# Redesigning a nanobody against a DRTGG domain-containing protein

The target is a DRTGG domain-containing protein from Eubacteriales: MTIKEMMETLGLRLAAGPEGMLDREITGVYCCDLISHAMAKLDSGNVWITVHTNLNVVAVASLTDAACVVVPENIEIEEQSINRANEKQVLMLSSDKTAAELSFEMISRIRKAE

The starting nanobody, numbered sequentially along its chain, is: QVQLQESGGGLVQAGGSLRLSCAASGNTSGILFRGWYRQAPGKEREFVAGIIDLEDPIYADSVKGRFTISRDNAKNTVYLQMNSLKPEDTAVYYCAVLERRKGGSRDREYYWGQGTQVTVSS

Modelled complex:
């Protein structure tokens, strides 16, 4: 399942990053708001679901080679993070759904496609 | 395989400054992140600041604008300049590195220094 397919299925909105990266395959989902855990546990190609919207999120997503970051509940993403994500080619998506709902929907779809 | 040596802690009055140092030795080619965490009594260890790769500094919201992390590549040392210190900054400060495990694994592991006490009096 690609990021583009997931966006279309769940109605996620592109907030930052190049549209050319939307064809990337998703390898898993990680939902956590602790920077130390995200740095240690994210695998390449994971979707990272987090309520954090600052520059740290962009740096960690780049470090771990995350497929994208998904911000739940229409939480506003800081303008400087959008700018940095564009510079670093990090995809950031926004959703009106909760982190729990996003986690369930994404994990269910990834496991059905296996 | 990486060894960490911390220095620079101490007692300072509120509004004051301290500079922490962490020198890394051994094989540093696998290091993905270098930084600082802190732990106050009765609290969990929390992220303070770090550098991802060579140039991407990241900061906890509580220290942003007051603390500055920097690196001396020649000495394999990271520094934490702590300005405008508050009593809430009182904690043991730990140097940390995140290292890629050998063998091409994507697994990552933290290594920690011994910690240095920072005490900010009101």
């Amino acid at each position: 399942m690609t990021i583009k397919e997931m966006m279309e299925t769940l109605g996620l909105r592109l907030a930052a990053g190049p549209e050319g990266m939307l064809d990337r395959e998703i390898t898993g989902v990680y939902c956590c708001d602790l920077i130390s855990h995200a740095m240690a546990k994210l695998d390449s190609g994971n979707v990272w679901i987090t309520v954090h919207t600052n520059l740290n999120v962009v740096a960690v997503a780049s470090l771990t080679d995350a497929a994208c970051v998904v911000v739940p509940e229409n939480i506003e993403i800081e303008e400087q993070s959008i700018n940095r994500a564009n510079e670093k080619q990090v995809l950031m998506l926004s959703s009106d759904k909760t982190a729990a709902e996003l986690s369930f929907e994404m994990i269910s779809r990834i496991r059905k496609a296996e | 395989q990486v060894q960490l040596q911390e220095s620079g802690g101490g007692l300072v009055q509120a509004g004051g400054s301290l500079r922490l140092s962490c020198a890394a030795s051994g094989n540093t080619s696998g290091i993905l992140f270098r930084g600082w965490y802190r732990q106050a009594p009765g609290k969990e260890r929390e992220f303070v600041a770090g550098i991802i790769d060579l140039e991407d500094p990241i900061y906890a919201d509580s220290v942003k604008g007051r603390f500055t992390i920097s690196r001396d590549n020649a000495k394999n040392t990271v520094y934490l300049q702590m300005n405008s210190l508050k009593p809430e900054d009182t904690a043991v400060y730990y140097c940390a590195v995140l290292e890629r495990r050998k063998g091409g694994s994507r697994d990552r592991e933290y290594y920690w220094g011994q910690g240095t006490q920072v005490t900010v009096s009101s």

All structures and outcomes here are computed rather than measured, so real binding may differ.

## 1. Ile52→Leu and Asp53→Phe

In the binder's CDR2, Ile52 rests against the target's Ala59, Val60 and Leu63, while Asp53 only grazes Leu63. Would you class Ile52→Leu with Asp53→Phe as affinity-enhancing, affinity-reducing or neutral?

The pair is predicted to reduce affinity, so the starting sequence remains the working design. The mutant cannot be placed reliably on the target. A reshaped side chain beside a new aromatic ring may crowd this helical surface.

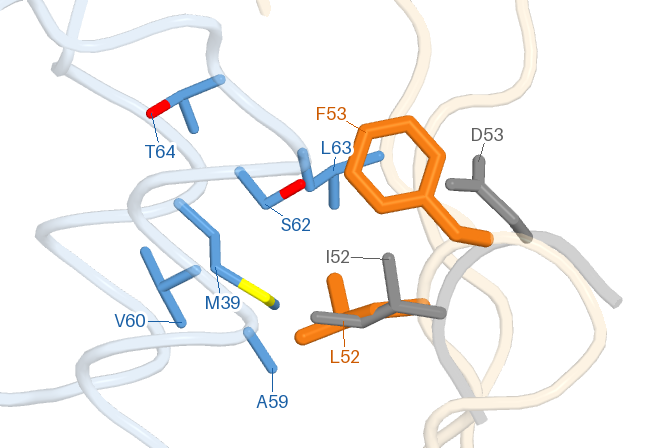
Ile52→Leu and Asp53→Phe near target Ala59, Val60 and Leu63, with old side chains gray, new ones orange and target residues blue. These views use one predicted model apiece and draw its polar contacts as dashes; the text counts only contacts that most of the models share.

## 2. Ile58→Tyr and Arg106→Leu

Ile58 in CDR2 touches target Asn56, and Arg106 in CDR3 touches target Ser44. Do Ile58→Tyr and Arg106→Leu do anything to binding at all?

Yes, they weaken predicted binding, and both are dropped. No dependable bound structure emerges. The tyrosine may be too bulky, or the arginine's charge may be missed.

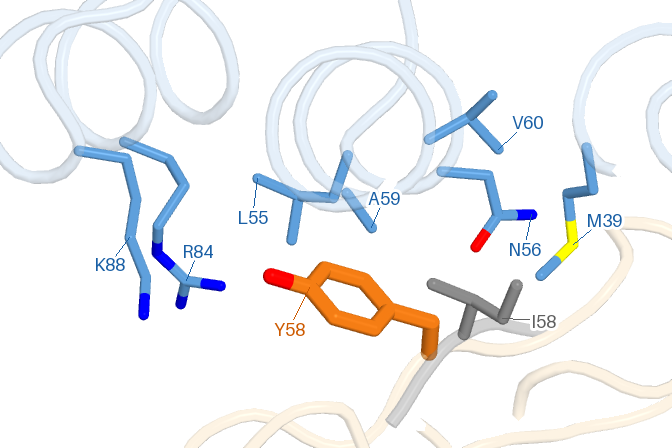
Ile58→Tyr beside target Asn56, Ala59 and Val60.

## 3. Leu32→Phe and Arg108→Leu

Leu32 in CDR1 brushes target Leu63, while Arg108 in CDR3 hydrogen-bonds to the backbone of target Met39 and Leu42. Do Leu32→Phe and Arg108→Leu make the binder stickier?

No, it is predicted to be less sticky, and neither is kept. Its placement is uncertain, but a leucine side chain cannot donate hydrogen bonds, a plausible cost whatever the phenylalanine does.

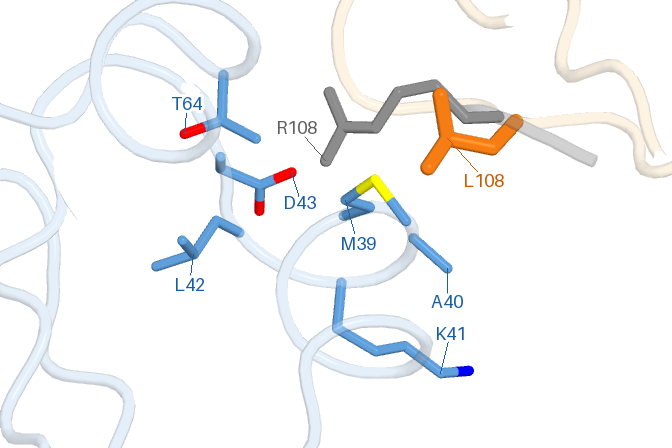
Arg108→Leu, overlaid on the working design's pose, near target Met39, Ala40 and Leu42.

## 4. Ile52→Thr and Ser105→Leu

Imagine a mutant that differs only by Ile52→Thr and Ser105→Leu. Ile52 lies against target Ala59, Val60 and Leu63, whereas Ser105 in CDR3 has no lasting contact. How would affinity compare?

Predicted affinity is higher, and this becomes the working design. Thr52 keeps only the Leu63 contact, Leu105 finds no steady partner, and binder Ile58 now reaches target Ala59. A smaller residue at 52 may let CDR2 settle better, though neither mutation is tested alone.

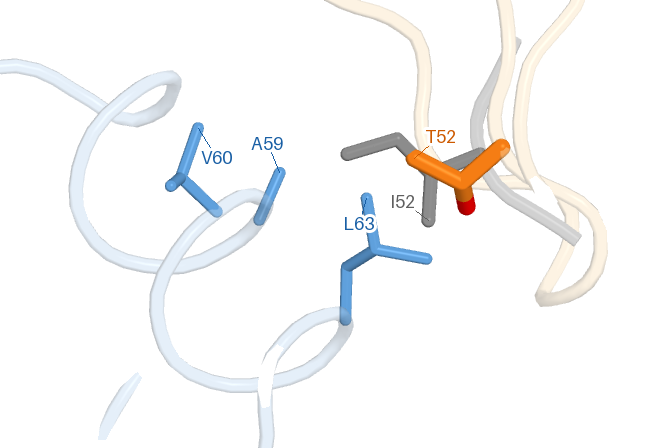
Ile52→Thr facing target Ala59, Val60 and Leu63.

## 5. Ile58→Leu

Binder Ile58 now sits against target Asn56 and Ala59. Is Ile58→Leu affinity-enhancing, affinity-reducing or neutral?

It enhances computed affinity and is carried forward. Leu58 touches the same residues, so the contacts alone do not explain the gain. Leucine branches farther from the backbone than isoleucine, which may fit this helix better.

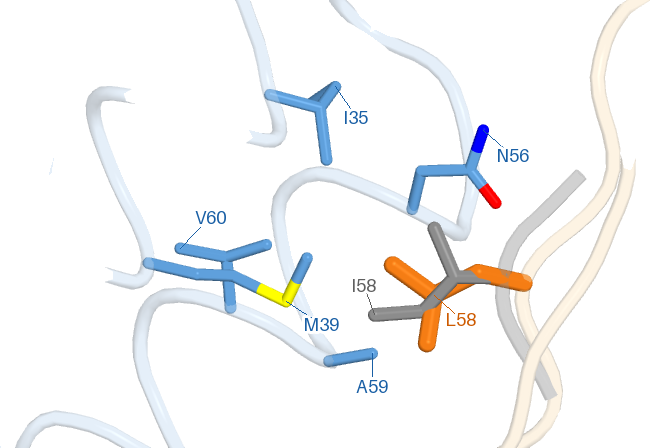
Ile58→Leu with target Asn56, Ala59 and Val60.

## 6. Arg108→Gln

Binder Arg108 leans on target Ala40 and hydrogen-bonds to the backbone of Met39, Ala40 and Leu42. Does Arg108→Gln affect binding at all?

Yes, it greatly weakens predicted binding, so arginine stays. The mutant has no trustworthy pose. Backbone carbonyls at the end of a helix attract positive charge, and the shorter, neutral glutamine probably serves them poorly.

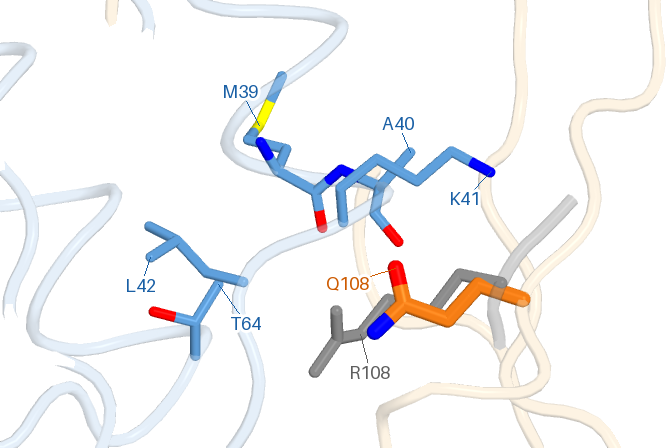
Arg108→Gln, overlaid on the working design's pose, beside target Met39, Ala40 and Leu42.

## 7. Pro57→Leu and Arg108→Lys

Pro57 in CDR2 skims target Asn56 and Ala59, and binder Arg108 holds the target backbone at Met39, Ala40 and Leu42. Do Pro57→Leu and Arg108→Lys make the binder stickier?

Yes, it is modelled as stickier, and both join the working design. Lys108 hydrogen-bonds to the Met39 and Leu42 backbone and touches Ala40, which binder Tyr110 now meets too. Leu57 only grazes Asn56. Lysine seems to preserve the useful charge, while replacing proline may relax CDR2, and either could supply the gain.

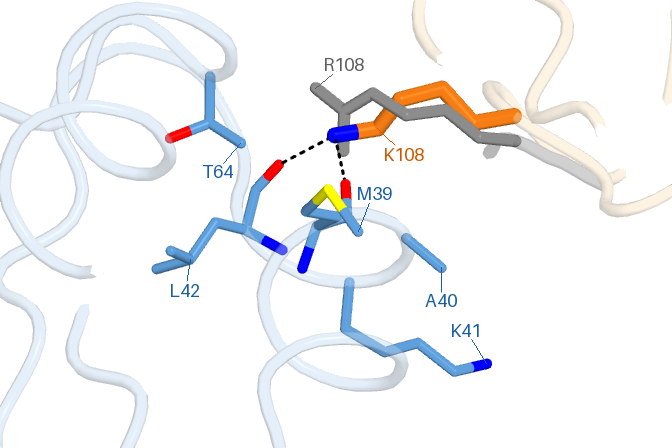
Arg108→Lys near target Met39, Ala40 and Leu42.

## 8. Asp56→Glu

Asp56 in CDR2 touches target Ala59 and forms salt bridges with target Arg84 and Lys88. If Asp56→Glu is the only difference, how does affinity compare?

Expected affinity is lower, and aspartate stays. Glu56 keeps the same contacts, so no lost interaction accounts for this. Its longer, more flexible side chain may cost more to hold in place.

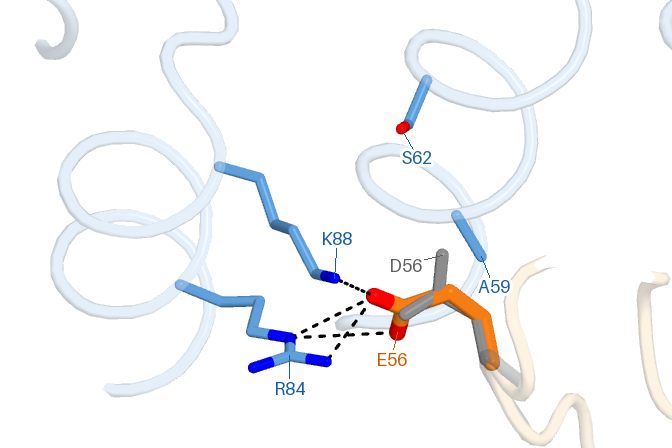
Asp56→Glu with target Ala59, Arg84 and Lys88.

## 9. Phe33→Ser and Tyr110→Leu

Phe33 in CDR1 presses against target Met39. Tyr110 in CDR3 covers target Ser36 and Ala40 and hydrogen-bonds to the Ser36 backbone. Does Phe33→Ser with Tyr110→Leu enhance affinity, reduce it or leave it alone?

Predicted affinity falls sharply, and the mutant is discarded. No reliable binding arrangement remains. Removing both rings probably strips away much of the surface that meets this helix.

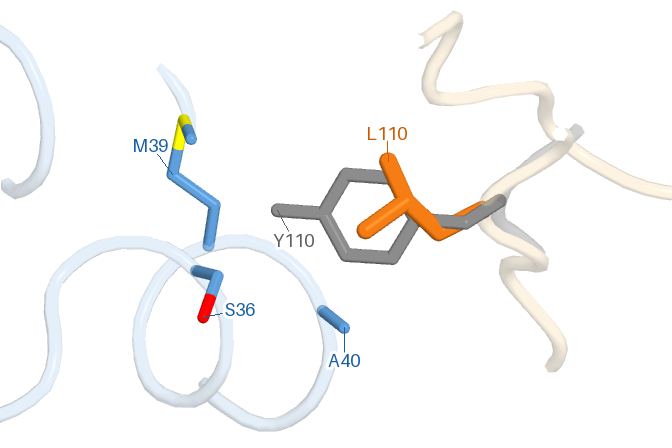
Tyr110→Leu, overlaid on the working design's pose, with target Ser36, Met39 and Ala40.

## 10. Leu57→Met and Leu58→Arg

Binder Leu57 hardly reaches target Asn56, while Leu58 nestles against Asn56 and Ala59. Do Leu57→Met and Leu58→Arg change binding at all?

Yes, modelled binding is much weaker, and both leucines stay. The pose is too uncertain to interpret. A long, charged arginine beside a largely nonpolar patch is the likelier problem, although methionine may contribute.

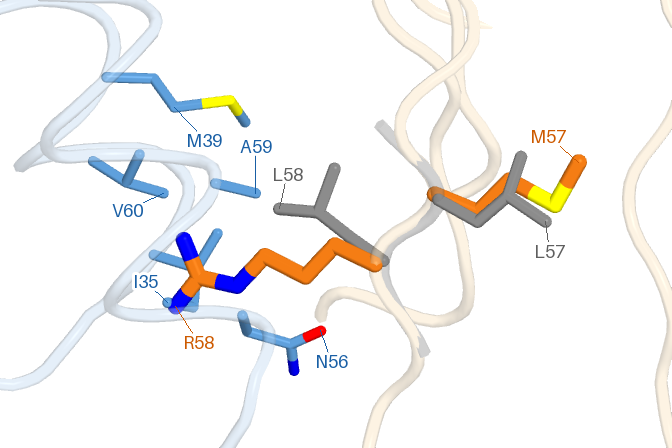
Leu57→Met and Leu58→Arg, overlaid on the working design's pose, near target Asn56, Ala59 and Val60.

## 11. Leu58→His and Leu98→Ile

Binder Leu58 meets target Asn56 and Ala59, and Leu98 in CDR3 meets target Met39 and Ala40. Is the binder stickier with Leu58→His and Leu98→Ile?

No, it is predicted to be far less sticky, and the working design stands. The mutant finds no convincing position. A polar ring at 58 and altered branching at 98 may disturb the fit against both helices at once.

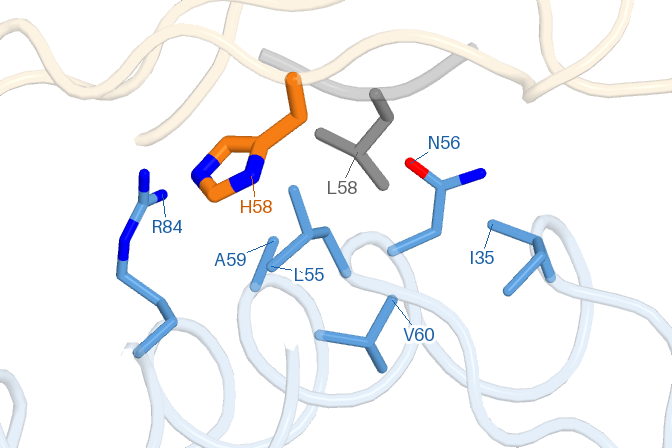
Leu58→His beside target Asn56, Ala59 and Val60.

## 12. Tyr59→Ser and Leu98→Ile

Now picture Tyr59→Ser paired with Leu98→Ile. Tyr59 in CDR2 makes a backbone hydrogen bond to target Asn56, and binder Leu98 contacts target Met39 and Ala40. How would affinity compare?

Computed affinity is far lower, so neither is kept. The binder shifts: Ser59 has no stable contact, and Ile98 merely brushes target Leu63. Binder Lys108 loses its bond to Met39, and Tyr110 no longer rests on target Ser36. Both mutants containing Leu98→Ile fare badly, which casts suspicion on it without isolating it.

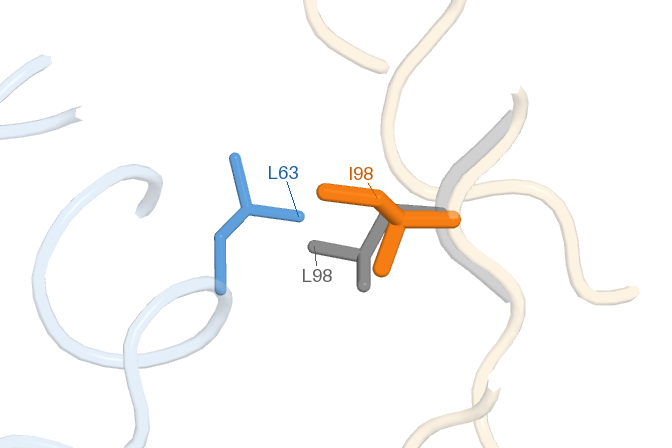
Leu98→Ile near target Leu63, with the working design overlaid on the mutant's pose.

## 13. Phe33→Ser and Leu58→Ile

Binder Phe33 covers target Met39, and Leu58 lies against target Asn56 and Ala59. Would you call Phe33→Ser with Leu58→Ile enhancing, reducing or neutral for affinity?

It is strongly reducing in the prediction, and is set aside. Ile58 keeps the same partners, but Ser33 only skims target Met39 and Leu63. Losing the ring probably compounds the cost of undoing the earlier gain at 58.

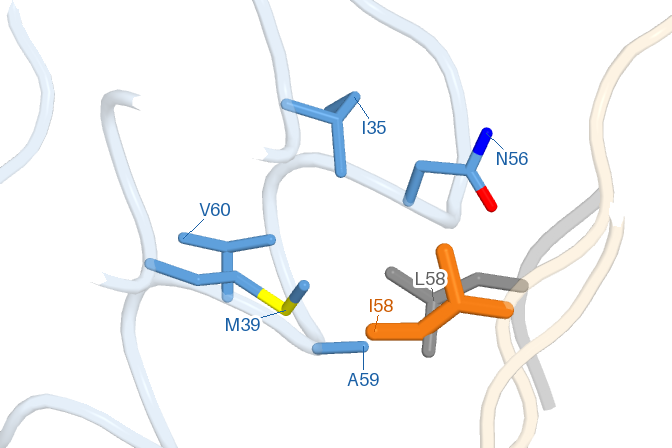
Leu58→Ile with target Asn56, Ala59 and Val60.

## 14. Leu32→Thr and Lys108→Gln

Binder Leu32 grazes target Leu63, while Lys108 touches target Ala40 and bonds to the Met39 and Leu42 backbone. Do Leu32→Thr and Lys108→Gln do anything to binding?

Yes, they are expected to weaken it, and both are dropped. Thr32 still grazes Leu63. Gln108 keeps the Met39 bond and adds a backbone-to-backbone bond with Ala40, but loses Leu42. This again suggests that a long, positive side chain suits the site better.

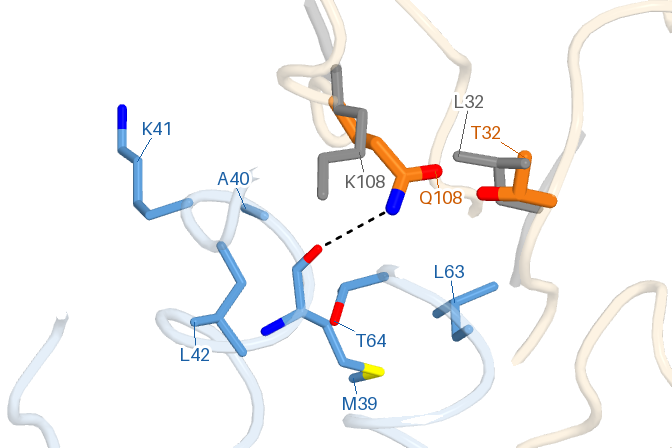
Lys108→Gln and Leu32→Thr with target Met39, Ala40, Leu42 and Leu63.

## 15. Leu54→His and Tyr59→Arg

In CDR2, Leu54 lightly touches target Ser62, Leu63 and Lys88, and Tyr59 makes its backbone bond to target Asn56. Do Leu54→His and Tyr59→Arg make the binder stickier?

No, it is modelled as less sticky, and neither is retained. Arg59 preserves the backbone bond, while His54 brushes only Lys88. These small contact changes do not clearly explain the loss.

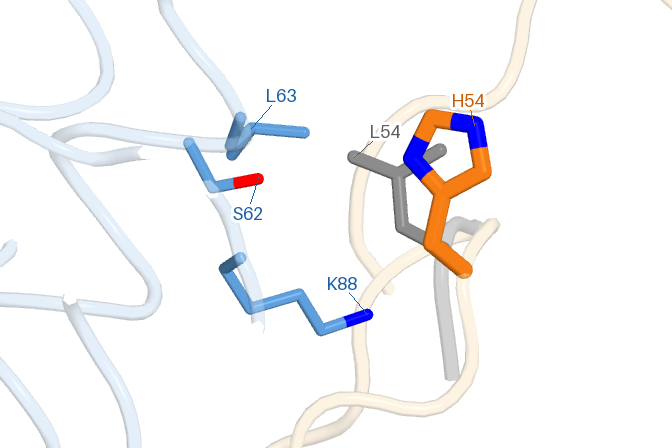
Leu54→His near target Ser62, Leu63 and Lys88.

## 16. Thr52→Pro and Asp56→His

Binder Thr52 contacts target Leu63, while Asp56 touches target Ala59 and pairs with Arg84 and Lys88. Imagine Thr52→Pro together with Asp56→His: where would affinity stand?

It is predicted to be much lower, leaving the working design unchanged. The mutant cannot be positioned with any certainty. Histidine lacks the negative charge for those salt bridges, and proline may distort CDR2.

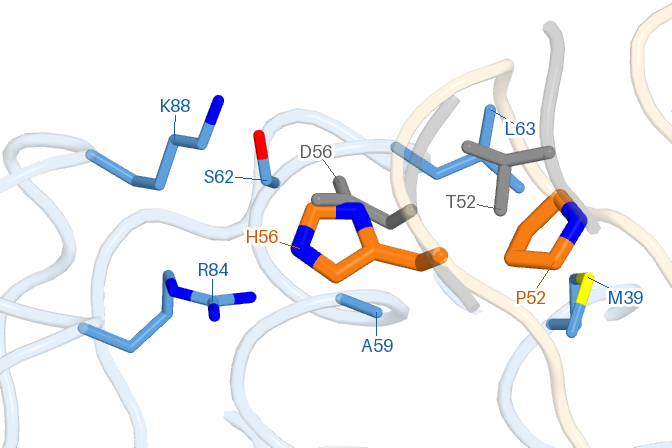
Asp56→His and Thr52→Pro with target Ala59, Leu63, Arg84 and Lys88.

## 17. Leu54→Asp and Tyr110→Phe

Binder Leu54 skims target Ser62, Leu63 and Lys88. Binder Tyr110 rests on target Ser36 and Ala40 and bonds to the Ser36 backbone. Is Leu54→Asp with Tyr110→Phe affinity-enhancing, affinity-reducing or neutral?

It reduces predicted affinity and is not kept. Asp54 gains a salt bridge with Lys88, and binder Leu32 settles against Leu63. However, Phe110 trades Ser36 for target Met39, binder Leu98 loses Ala40, and binder Lys108 loses its Met39 bond. The tyrosine hydroxyl may help position CDR3, and the new salt bridge apparently does not compensate.

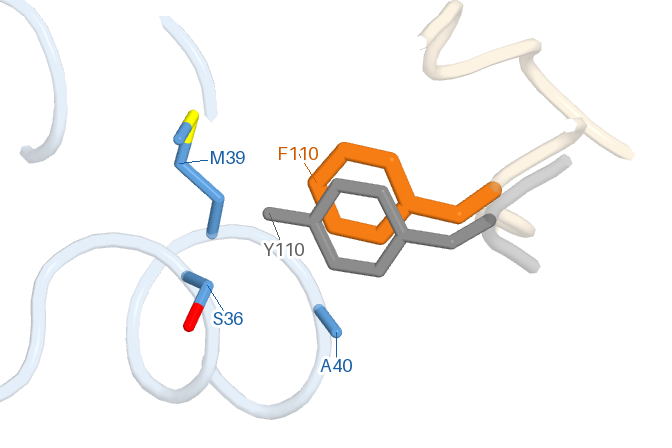
Tyr110→Phe beside target Ser36, Met39 and Ala40.

## 18. Phe33→Tyr and Gly103→Ser

Binder Phe33 lies against target Met39, while Gly103 in CDR3 has no persistent contact. Do Phe33→Tyr and Gly103→Ser make any difference to binding?

Yes, they strengthen predicted binding, and both are kept. Tyr33 still covers Met39, Ser103 has no steady partner, and the binder's framework Tyr37 gains a hydrogen bond to target Ser36. The new ring may adjust the fit, or serine may stiffen CDR3, but their effects cannot be separated.

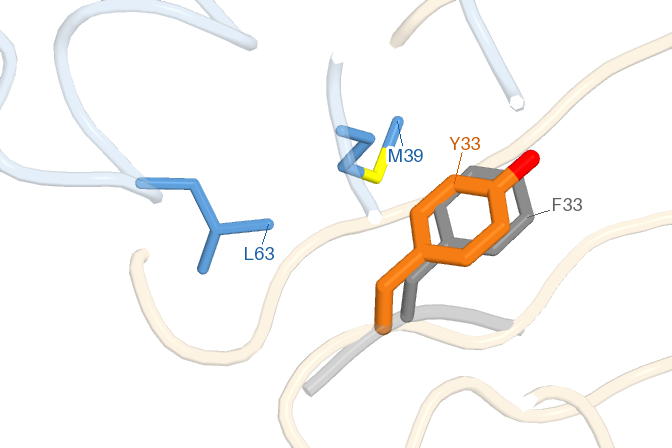
Phe33→Tyr with target Met39 and Leu63.

## What this target wants from a binder

Mutant 18 is the best design overall, with a confidently modelled interface and far better predicted binding than the start. It carries Phe33→Tyr, Ile52→Thr, Pro57→Leu, Ile58→Leu, Gly103→Ser, Ser105→Leu and Arg108→Lys.

Its sequence is: QVQLQESGGGLVQAGGSLRLSCAASGNTSGILYRGWYRQAPGKEREFVAGITDLEDLLYADSVKGRFTISRDNAKNTVYLQMNSLKPEDTAVYYCAVLERRKSGLRDKEYYWGQGTQVTVSS

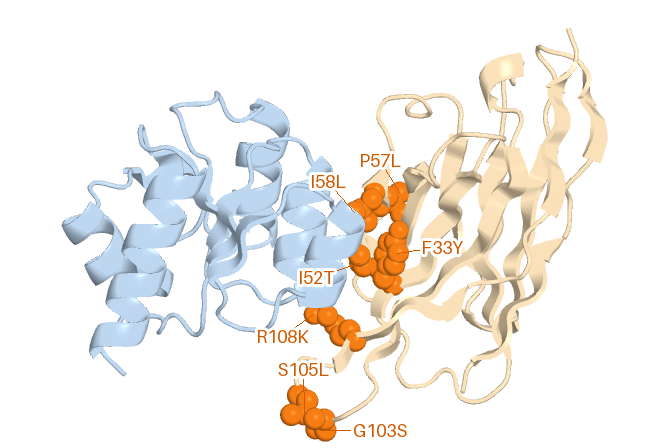
The final complex, with the target pale blue, the binder pale orange and side chains that differ from the start as orange spheres.

Along the target helix bearing Ser36, Met39 and Ala40, the predictions favor an aromatic ring at binder position 33, leucine at 98, and hydrogen-bonding tyrosines at 37 and 110. They favor lysine or arginine at 108, reaching the backbone where that helix ends. Nearby, binder Arg106 forms a salt bridge with target Asp43 in the final model.

Along the target helix from Asn56 to Leu63, they favor leucine at binder position 58 and a compact residue such as threonine at 52, with binder Tyr59 supplying a backbone hydrogen bond. At binder position 56, aspartate is preferred to glutamate for pairing with target Arg84 and Lys88.

The predictions argue against a neutral residue at 108. With less certainty, because these mutations come in pairs, they also disfavor serine at 33, rings or positive charge at 58, isoleucine at 98, and losing the acid at 56 or the tyrosine at 110. Shape deserves as much attention as contacts, since side chains with identical partners can differ in predicted affinity.